Student: Which surface of the target, a YlxR domain-containing protein from Actinomycetes, does this antibody Fv cover?

Target: MAGPTRTCVGCRSRVPASDLLRFVAVGSEGDLRLQPDPSRRLPGRGAHLHPDPACFAQAERRRAFGRALRLTGVADTGLLAEHIRAVSVPRGTTDDGAVSAPSMSSKVGRPR

Starting design: VH: QVQLVQSGAEVKKPGASVKVSCKVSGYSLSTKGVHWVRQAPGKGLEWMGGFNVFFGETIYAQKFQGRVTMTEDTSTDTAYMELSSLRSEDTAVYYCATPKSPTGFPSDFDPWGRGTLVTVSS VL: QSALTQPPSASGSPGQSVTISCTGTSSDIGRYDFVSWYQQHPGKAPKLMIYEVDERPSGVPDRFSGSKSGNTASLTVSGLQAEDEADYYCSSYDHRIYGTVFGTGTKVTVL

Folding the sequences together gives this model.
Amino acid sequence: MAGPTRTCVGCRSRVPASDLLRFVAVGSEGDLRLQPDPSRRLPGRGAHLHPDPACFAQAERRRAFGRALRLTGVADTGLLAEHIRAVSVPRGTTDDGAVSAPSMSSKVGRPR
Amino acid sequence: QVQLVQSGAEVKKPGASVKVSCKVSGYSLSTKGVHWVRQAPGKGLEWMGGFNVFFGETIYAQKFQGRVTMTEDTSTDTAYMELSSLRSEDTAVYYCATPKSPTGFPSDFDPWGRGTLVTVSS
Amino acid sequence: QSALTQPPSASGSPGQSVTISCTGTSSDIGRYDFVSWYQQHPGKAPKLMIYEVDERPSGVPDRFSGSKSGNTASLTVSGLQAEDEADYYCSSYDHRIYGTVFGTGTKVTVL
């Protein structure tokens, strides 16, 4: 059962939309901001990004946010970054010592 | 211009700890931190961990989790890597390195320190 | 420990070209443009030669070039010179560990 695919504006991969975070621009010129839309309910032109710090960094460097949303001004990315940080679980705090990435050390050396 | 100056070579016995320093100049350590990479004699490069700017915390490679502590003294712009419970296979050159990217995102290290040889011999 | 796979050695004569492969997965090479290449002469620290797949730092000659396709990145050294004899390592970001993975290394010999 193939769902719709979308392109991550960071890595440019075409993947199932369920793997990506949708976001929209909200506000007016001079006060534009990128609003996360995890439930895909917000109206307007949307764009998509892996909820992944590396994809976020790549999109910022390429100025992909403004281009994907056809913005005429600069938008504040703070809410988007905050959402990604909240849903991303950094590997390892020292407290646990547990394997943080199930594909790296819990398998017989084969990457996932 | 960024420079990384590392502490000198160390000789340790198995079971001891070592603390390697890396003094940074050319940027404030609080903005990007450093990463640590080691290389055993005749072997390849091995990432140990480093400060991840996006999360604002240090991420350790799983292999070293529980044995390594990476700290920073921002008043002196000096980073430290401490490795405990040393074994002979921990004999290596230990490098500190700085991500080239302004966000400090790890993969494009430039510059590197000259390395600190740590020898663990029984 | 997971590493990016490189051939252990490569060689060429002065003036020729050598291409080194670096194979990873969809978690690293296949996902991001955060691919770098390092040159290391004996006794020296690694030197960044290529970052972001195909960008050269200032001072690196244009005979060093990079590319990627799928899960494989490549470094090409054209116009080989004696000083190009060194070990070469690729690296990538791996989102599953929030960190760097290095390649296994390739010793380049200039004949």

Tutor: It covers two helices and neighbouring loops. The heavy chain (HC) lies over a largely hydrophobic patch around target Pro53, and the light chain (LC) meets a more polar stretch from Asp52 to Arg62. Numbering is sequential along each chain. Nothing is measured in a lab: the structures and every effect come from prediction. The best design so far serves as the template.

Student: HC Glu57 only grazes target Pro90. Is tryptophan in its place deleterious?

Tutor: No, it is predicted to be neutral, so the template stays. The pose shifts and the ring rests on Pro90, but that contact apparently adds little.

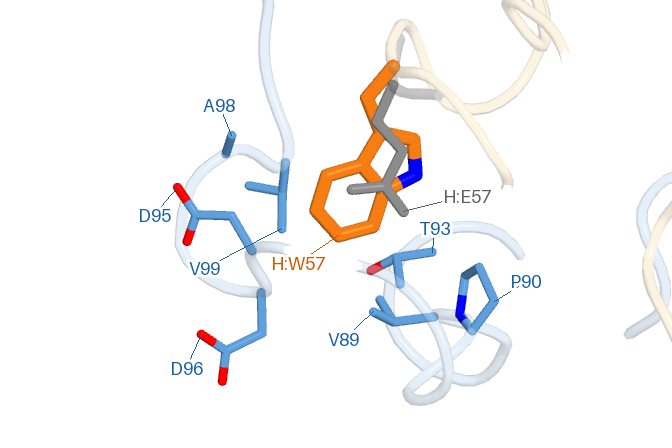
Tryptophan (orange) in place of HC Glu57 (gray), with target residues in blue, including Pro90 and Thr93. Dashes in these pictures mark polar contacts in a single prediction; only those that persist from model to model count as bonds in the text.

Student: HC Phe55 lies against target Pro53, Arg85, Ser88 and Pro90, while LC Arg96 has no stable contact. Does leucine in place of each improve complementarity?

Tutor: No, predicted binding is about unchanged. In a shifted pose, HC Leu55 only brushes target Pro53, Arg85 and Pro102, LC Leu96 makes no lasting contact, and HC Ser101 gains a hydrogen bond to target Arg61. The contacts don't fully explain why losing the ring is tolerated.

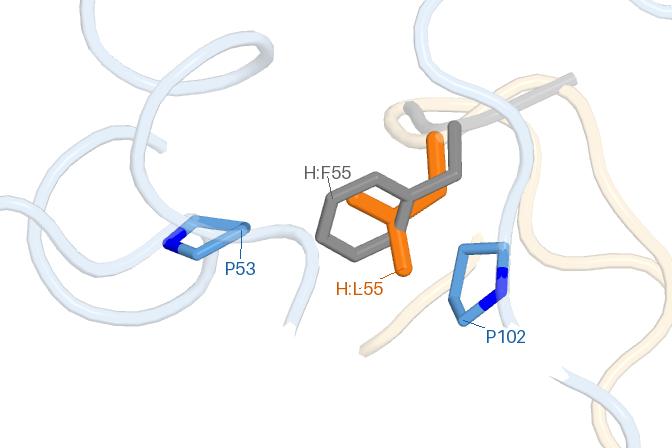
Leucine in place of HC Phe55, with target Pro53 and Pro102.

Student: Is glutamate in place of that same HC Phe55 an upgrade, together with glycine in place of LC Ser27, which stands clear of the target?

Tutor: No, it's a large predicted downgrade, with no reliable pose. A charge between two target prolines is a plausible cause, though the glycine may contribute.

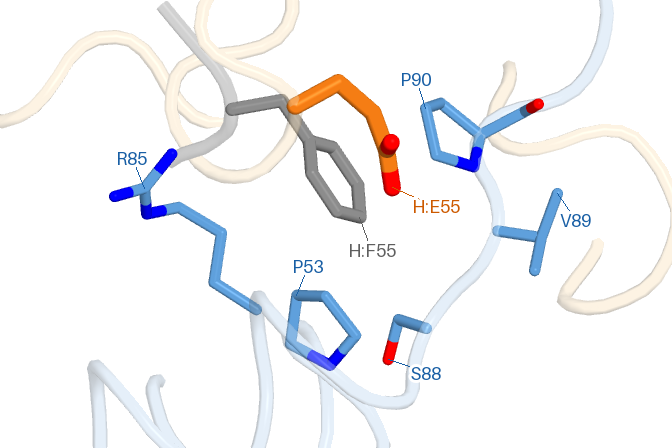
Glutamate in place of HC Phe55, overlaid on the template's pose near target Pro53, Arg85 and Pro90.

Student: HC Phe54 nestles among target Pro53, Phe56, Ala81, Ile84 and Arg85. Is tyrosine there likely to hurt, along with asparagine in place of non-contacting HC Thr58 and aspartate in place of HC Ile59, which grazes target Pro90 and Arg91?

Tutor: Yes, it likely hurts. The pose moves, and the tyrosine keeps only Pro53 and Arg85. The asparagine makes no contact, the aspartate skims Arg91, and LC Tyr98 leaves target Pro90. The hydroxyl may suit that hydrophobic pocket poorly, but this variant can't separate the three substitutions.

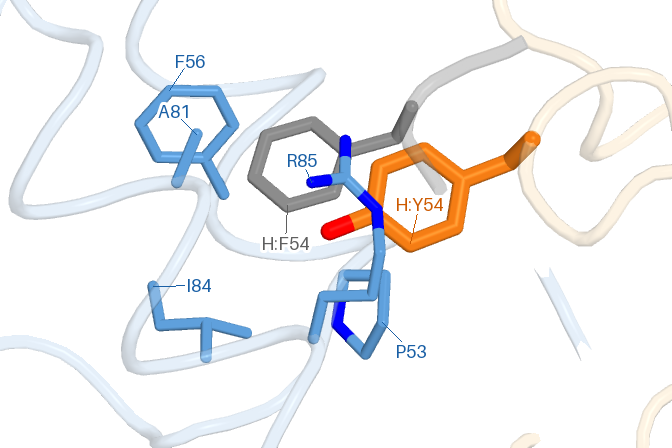
Tyrosine in place of HC Phe54, with target Pro53, Phe56, Ala81, Ile84 and Arg85.

Student: Take lysine in place of HC Glu57, at the edge of target Pro90, and glutamate in place of HC Pro106, which has no stable contact. Tighter or looser?

Tutor: Tighter in the prediction, and this becomes the template. The lysine lies against target Thr93, while the glutamate has no lasting partner. As the pose shifts, LC Tyr98 gains target Pro53 and LC Asp33 loses its packing on Gln58. The lysine's long chain may suit the target loop, but neither substitution can be credited alone.

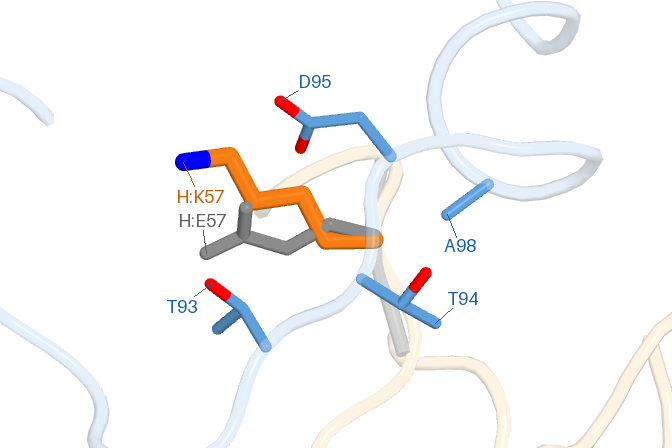
Lysine in place of HC Glu57, with target Thr93, Thr94 and Asp95.

Student: LC Tyr98 now rests on target Pro53, Ser88, Val89 and Pro90. Is glutamate in its place deleterious?

Tutor: No, it is predicted to be advantageous and is carried forward. The glutamate hydrogen-bonds to the backbone of target Arg91. In the new pose, HC Ile59 reaches target Gly92, HC Glu106 reaches Arg61, and LC Tyr32 packs against Cys55. An exposed loop backbone may be better served by a hydrogen-bond acceptor than by a bulky ring.

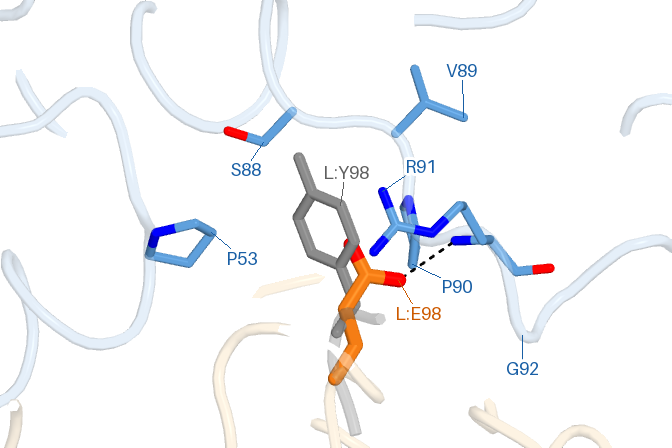
Glutamate in place of LC Tyr98, with target Pro53 and the stretch from Ser88 to Gly92.

Student: Consider valine in place of HC Phe55, from its site between the prolines; serine in place of HC Ile59, which covers target Pro90, Gly92 and Thr93; and tyrosine in place of LC Asp33, which bonds to Gln58 through its backbone and forms a salt bridge with Arg62. Does complementarity improve?

Tutor: No, predicted binding worsens sharply. The pose shifts, the valine only grazes target Ser103, the serine loses contact, and the tyrosine lies on Ala54 without the salt bridge. HC Phe54 also slips off target Ala81 and Ile84. Hydrophobic bulk and a charge pair vanish together, so the blame can't be divided.

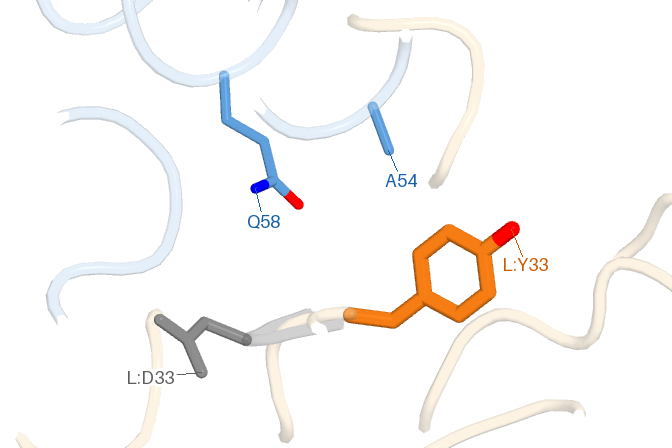
Tyrosine in place of LC Asp33, with target Ala54 and Gln58.

Student: HC Gly56 has no stable contact, and LC His95 packs against and hydrogen-bonds to target Asp52. Is glutamate in place of the glycine, plus tyrosine in place of the histidine, an upgrade?

Tutor: No, it's a sideways move in the prediction. The glutamate finds no partner and the tyrosine barely reaches Asp52. LC Arg31 gains target Cys11 and His50 as the pose shifts, perhaps offsetting the lost bond.

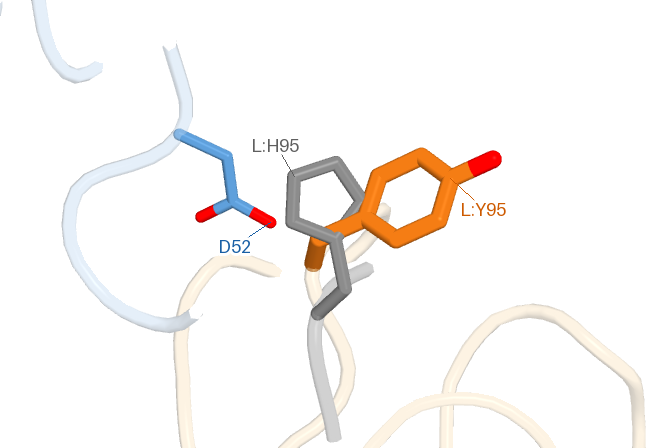
Tyrosine in place of LC His95, with target Asp52.

Student: HC Thr103 sits on target Ala57. Is tryptophan in its place likely to hurt?

Tutor: No, the interaction probably stays the same. The ring covers target Phe56 and Ala57 and hydrogen-bonds to Glu60, but HC Ile59 loses target Gly92 and HC Glu106 loses Arg61. The gains and losses may cancel.

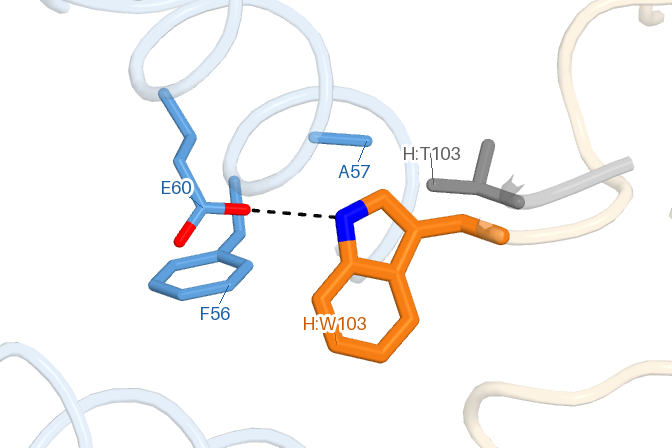
Tryptophan in place of HC Thr103, with target Phe56, Ala57 and Glu60.

Student: And phenylalanine in place of HC Thr103, with glutamine in place of HC Thr58, which skims target Thr93: tighter or looser?

Tutor: Neither; predicted affinity about matches the template. The glutamine still only skims Thr93. The ring again covers Phe56 and Ala57, while contacts elsewhere loosen, including HC Lys57 on Thr93. This site seems to accept bulk without rewarding it.

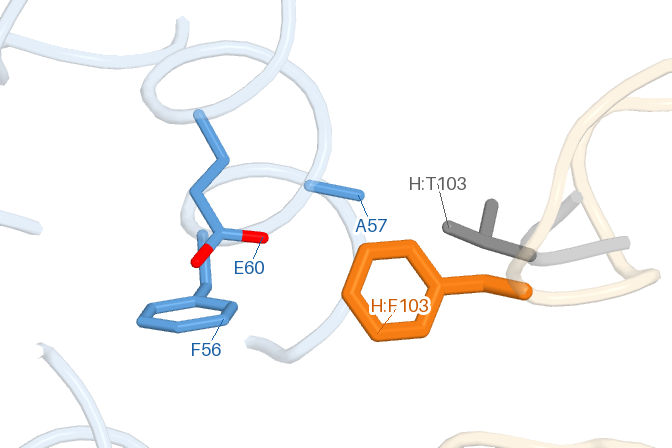
Phenylalanine in place of HC Thr103, with target Phe56, Ala57 and Glu60.

Student: HC Ser101 hydrogen-bonds to target Arg61. Is tyrosine in its place deleterious?

Tutor: No, the predicted effect is neutral. The ring lies against Arg61, while HC Glu106 loses that contact. Aromatic rings pair well with arginine, so one interaction may simply replace another.

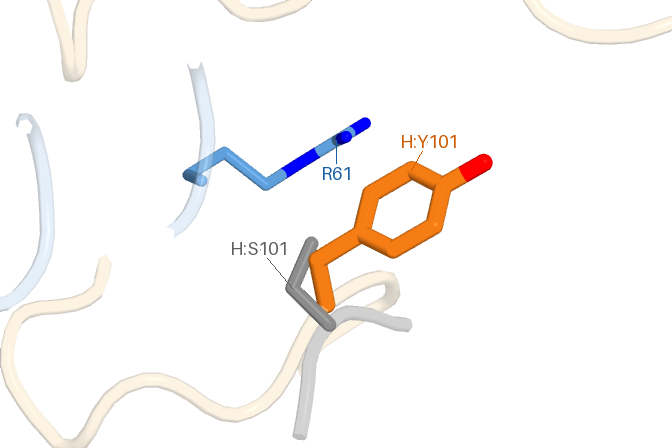
Tyrosine in place of HC Ser101, with target Arg61.

Student: LC Tyr51, in the framework, has no stable target contact. Does phenylalanine in its place improve complementarity?

Tutor: No, modelled binding is essentially unchanged. The ring just brushes target Arg61, so the hydroxyl probably matters little here.

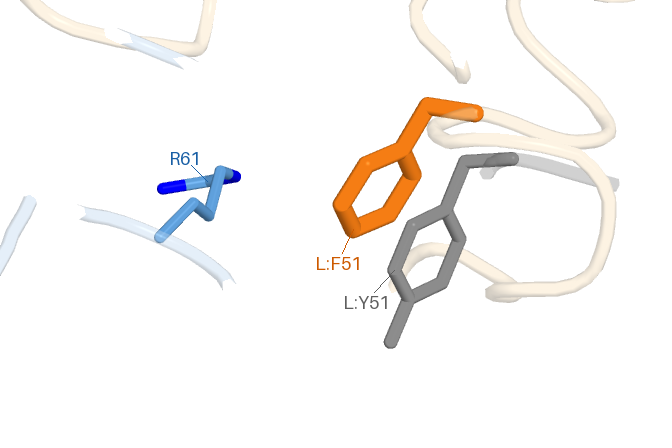
Phenylalanine in place of LC Tyr51, with target Arg61.

Student: HC Phe55 still spans target Pro53, Arg85, Ser88 and Pro90. Is alanine in its place an upgrade?

Tutor: No, it's a steep predicted downgrade. Alanine makes no lasting contact, the pose shifts, and HC Lys57 and Ile59 lose contacts along the target loop from Pro90 to Thr93. Since the leucine variant holds up, the position seems to need a large hydrophobic side chain, though not necessarily a ring.

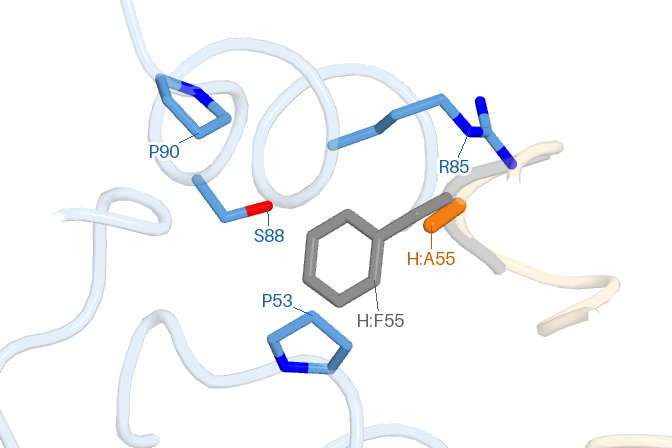
Alanine in place of HC Phe55, with target Pro53, Arg85, Ser88 and Pro90.

Student: HC Phe54 fills its pocket and bonds to target Arg85 through its backbone, and LC Glu52 forms a salt bridge with target Arg61. Is isoleucine in place of the first, with tyrosine in place of the second, likely to hurt?

Tutor: Yes, it likely does. In a shifted pose, the isoleucine keeps the backbone bond but trades the pocket for target Met104. The tyrosine touches Arg61 but cannot supply a negative charge. Either loss could account for the drop.

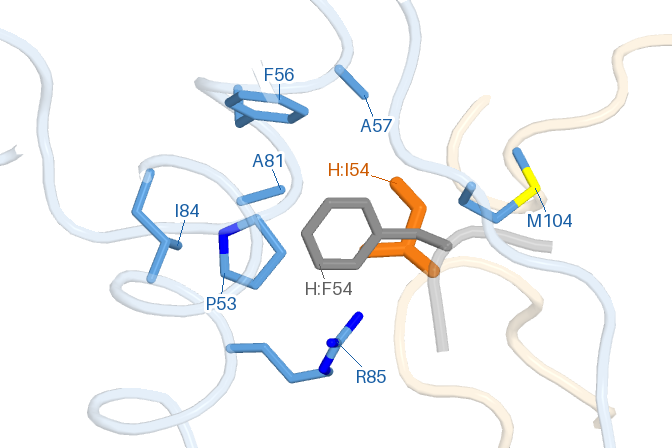
Isoleucine in place of HC Phe54, with target residues including Phe56, Ile84, Arg85 and Met104.

Student: Take proline in place of HC Val53 and threonine in place of HC Gly56, both non-contacting, plus tyrosine in place of LC His95, the partner of target Asp52. Tighter or looser?

Tutor: Predicted tighter, and all three enter the template. Neither new HC residue holds the target, and the tyrosine only grazes Asp52. The pose shifts, bringing LC Arg31 onto target His50. The contacts don't explain the gain. Because the earlier variant with this tyrosine is neutral, the HC substitutions may help by shaping the loop carrying Phe54 and Phe55, but that is only an inference.

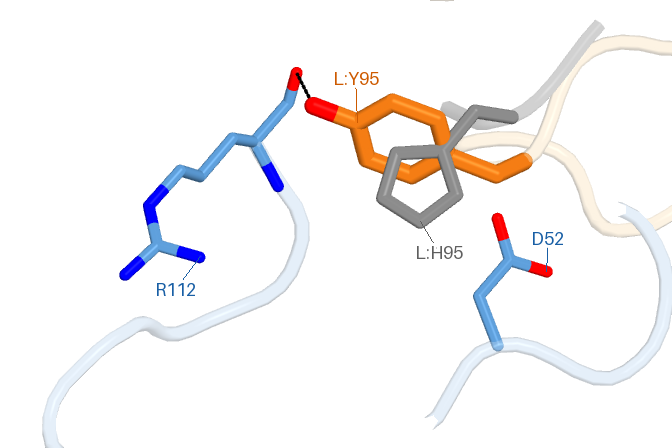
Tyrosine in place of LC His95, with target Asp52 and Arg112.

Student: HC Glu106 now barely reaches target Arg61, while LC Glu98 lies against Pro90 and Arg91 and bonds to the Arg91 backbone. Is threonine in place of Glu106, with tyrosine in place of Glu98, deleterious?

Tutor: Yes, deleterious in the prediction. The pose shifts, the threonine makes no contact, and the tyrosine keeps only Pro90. Losing the Arg91 bond is a likely cause, given the earlier gain from glutamate alone, though the threonine may share the blame.

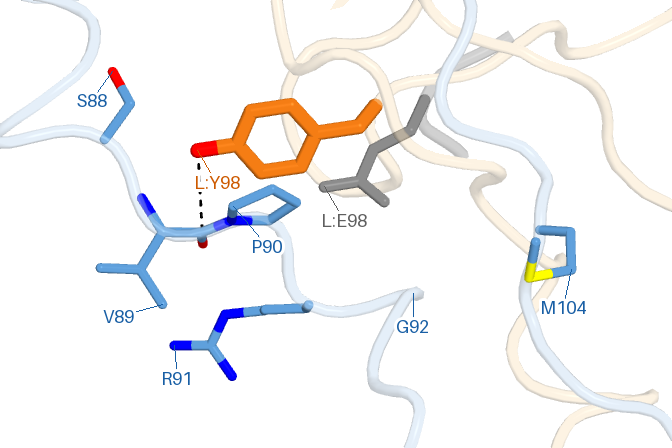
Tyrosine in place of LC Glu98, with target Pro90, Arg91 and Gly92.

Student: HC Phe54 still sits among target Pro53, Phe56, Ala81, Ile84 and Arg85. Does tyrosine in its place, on its own, improve complementarity?

Tutor: No, predicted binding worsens greatly. The tyrosine keeps Pro53 and Arg85 and hydrogen-bonds to the Ala81 backbone, but loses Phe56 and Ile84. HC Phe55 also leaves target Arg85, and HC Thr103 leaves Ala57. The hydroxyl probably keeps the ring from seating, at a cost the new bond cannot repay.

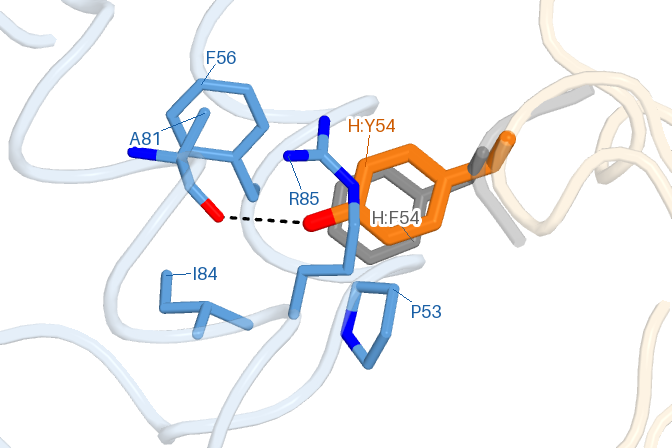
Tyrosine alone in place of HC Phe54, with target Pro53, Phe56, Ala81, Ile84 and Arg85.

Student: Which design is best overall?

Tutor: The one with HC Pro53, Thr56, Lys57 and Glu106, and LC Tyr95 and Glu98. It is predicted to bind far better than the start, with a confidently modelled interface.

Final design: VH: QVQLVQSGAEVKKPGASVKVSCKVSGYSLSTKGVHWVRQAPGKGLEWMGGFNPFFTKTIYAQKFQGRVTMTEDTSTDTAYMELSSLRSEDTAVYYCATPKSPTGFESDFDPWGRGTLVTVSS VL: QSALTQPPSASGSPGQSVTISCTGTSSDIGRYDFVSWYQQHPGKAPKLMIYEVDERPSGVPDRFSGSKSGNTASLTVSGLQAEDEADYYCSSYDYRIEGTVFGTGTKVTVL

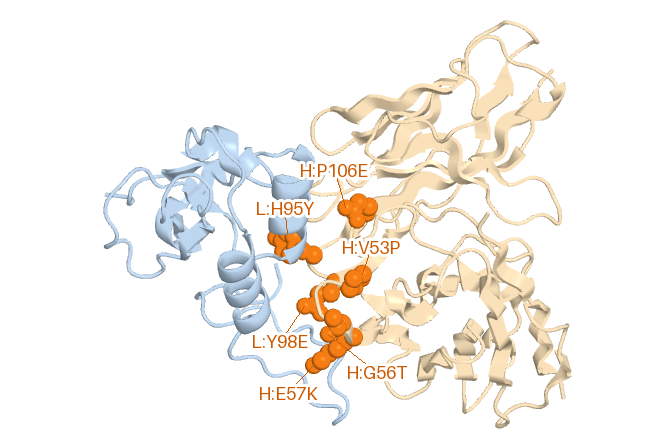
The final complex, with the target pale blue, the binder pale orange and side chains that differ from the start as orange spheres.

Student: So what does this target want from a binder?

Tutor: The predictions favor phenylalanine at HC 54, in the pocket lined by target Phe56, Ala81 and Ile84, and a large hydrophobic side chain at HC 55, between target Pro53 and Pro90. They favor glutamate at LC 98 for the target's Arg91 backbone, with HC Lys57 and Ile59 lying along the same loop.

The best model also keeps three charge pairs, none tested alone: LC Arg31 with target Asp52, LC Asp33 with Arg62, and LC Glu52 with Arg61. HC Phe105 and LC Tyr32, Phe34 and Tyr93 surround target Ala54.

Added aromatic bulk at HC 57, 101 or 103 brings no predicted gain. The predictions argue against tyrosine at HC 54 and alanine at HC 55, and less directly against isoleucine at HC 54 and valine or glutamate at HC 55.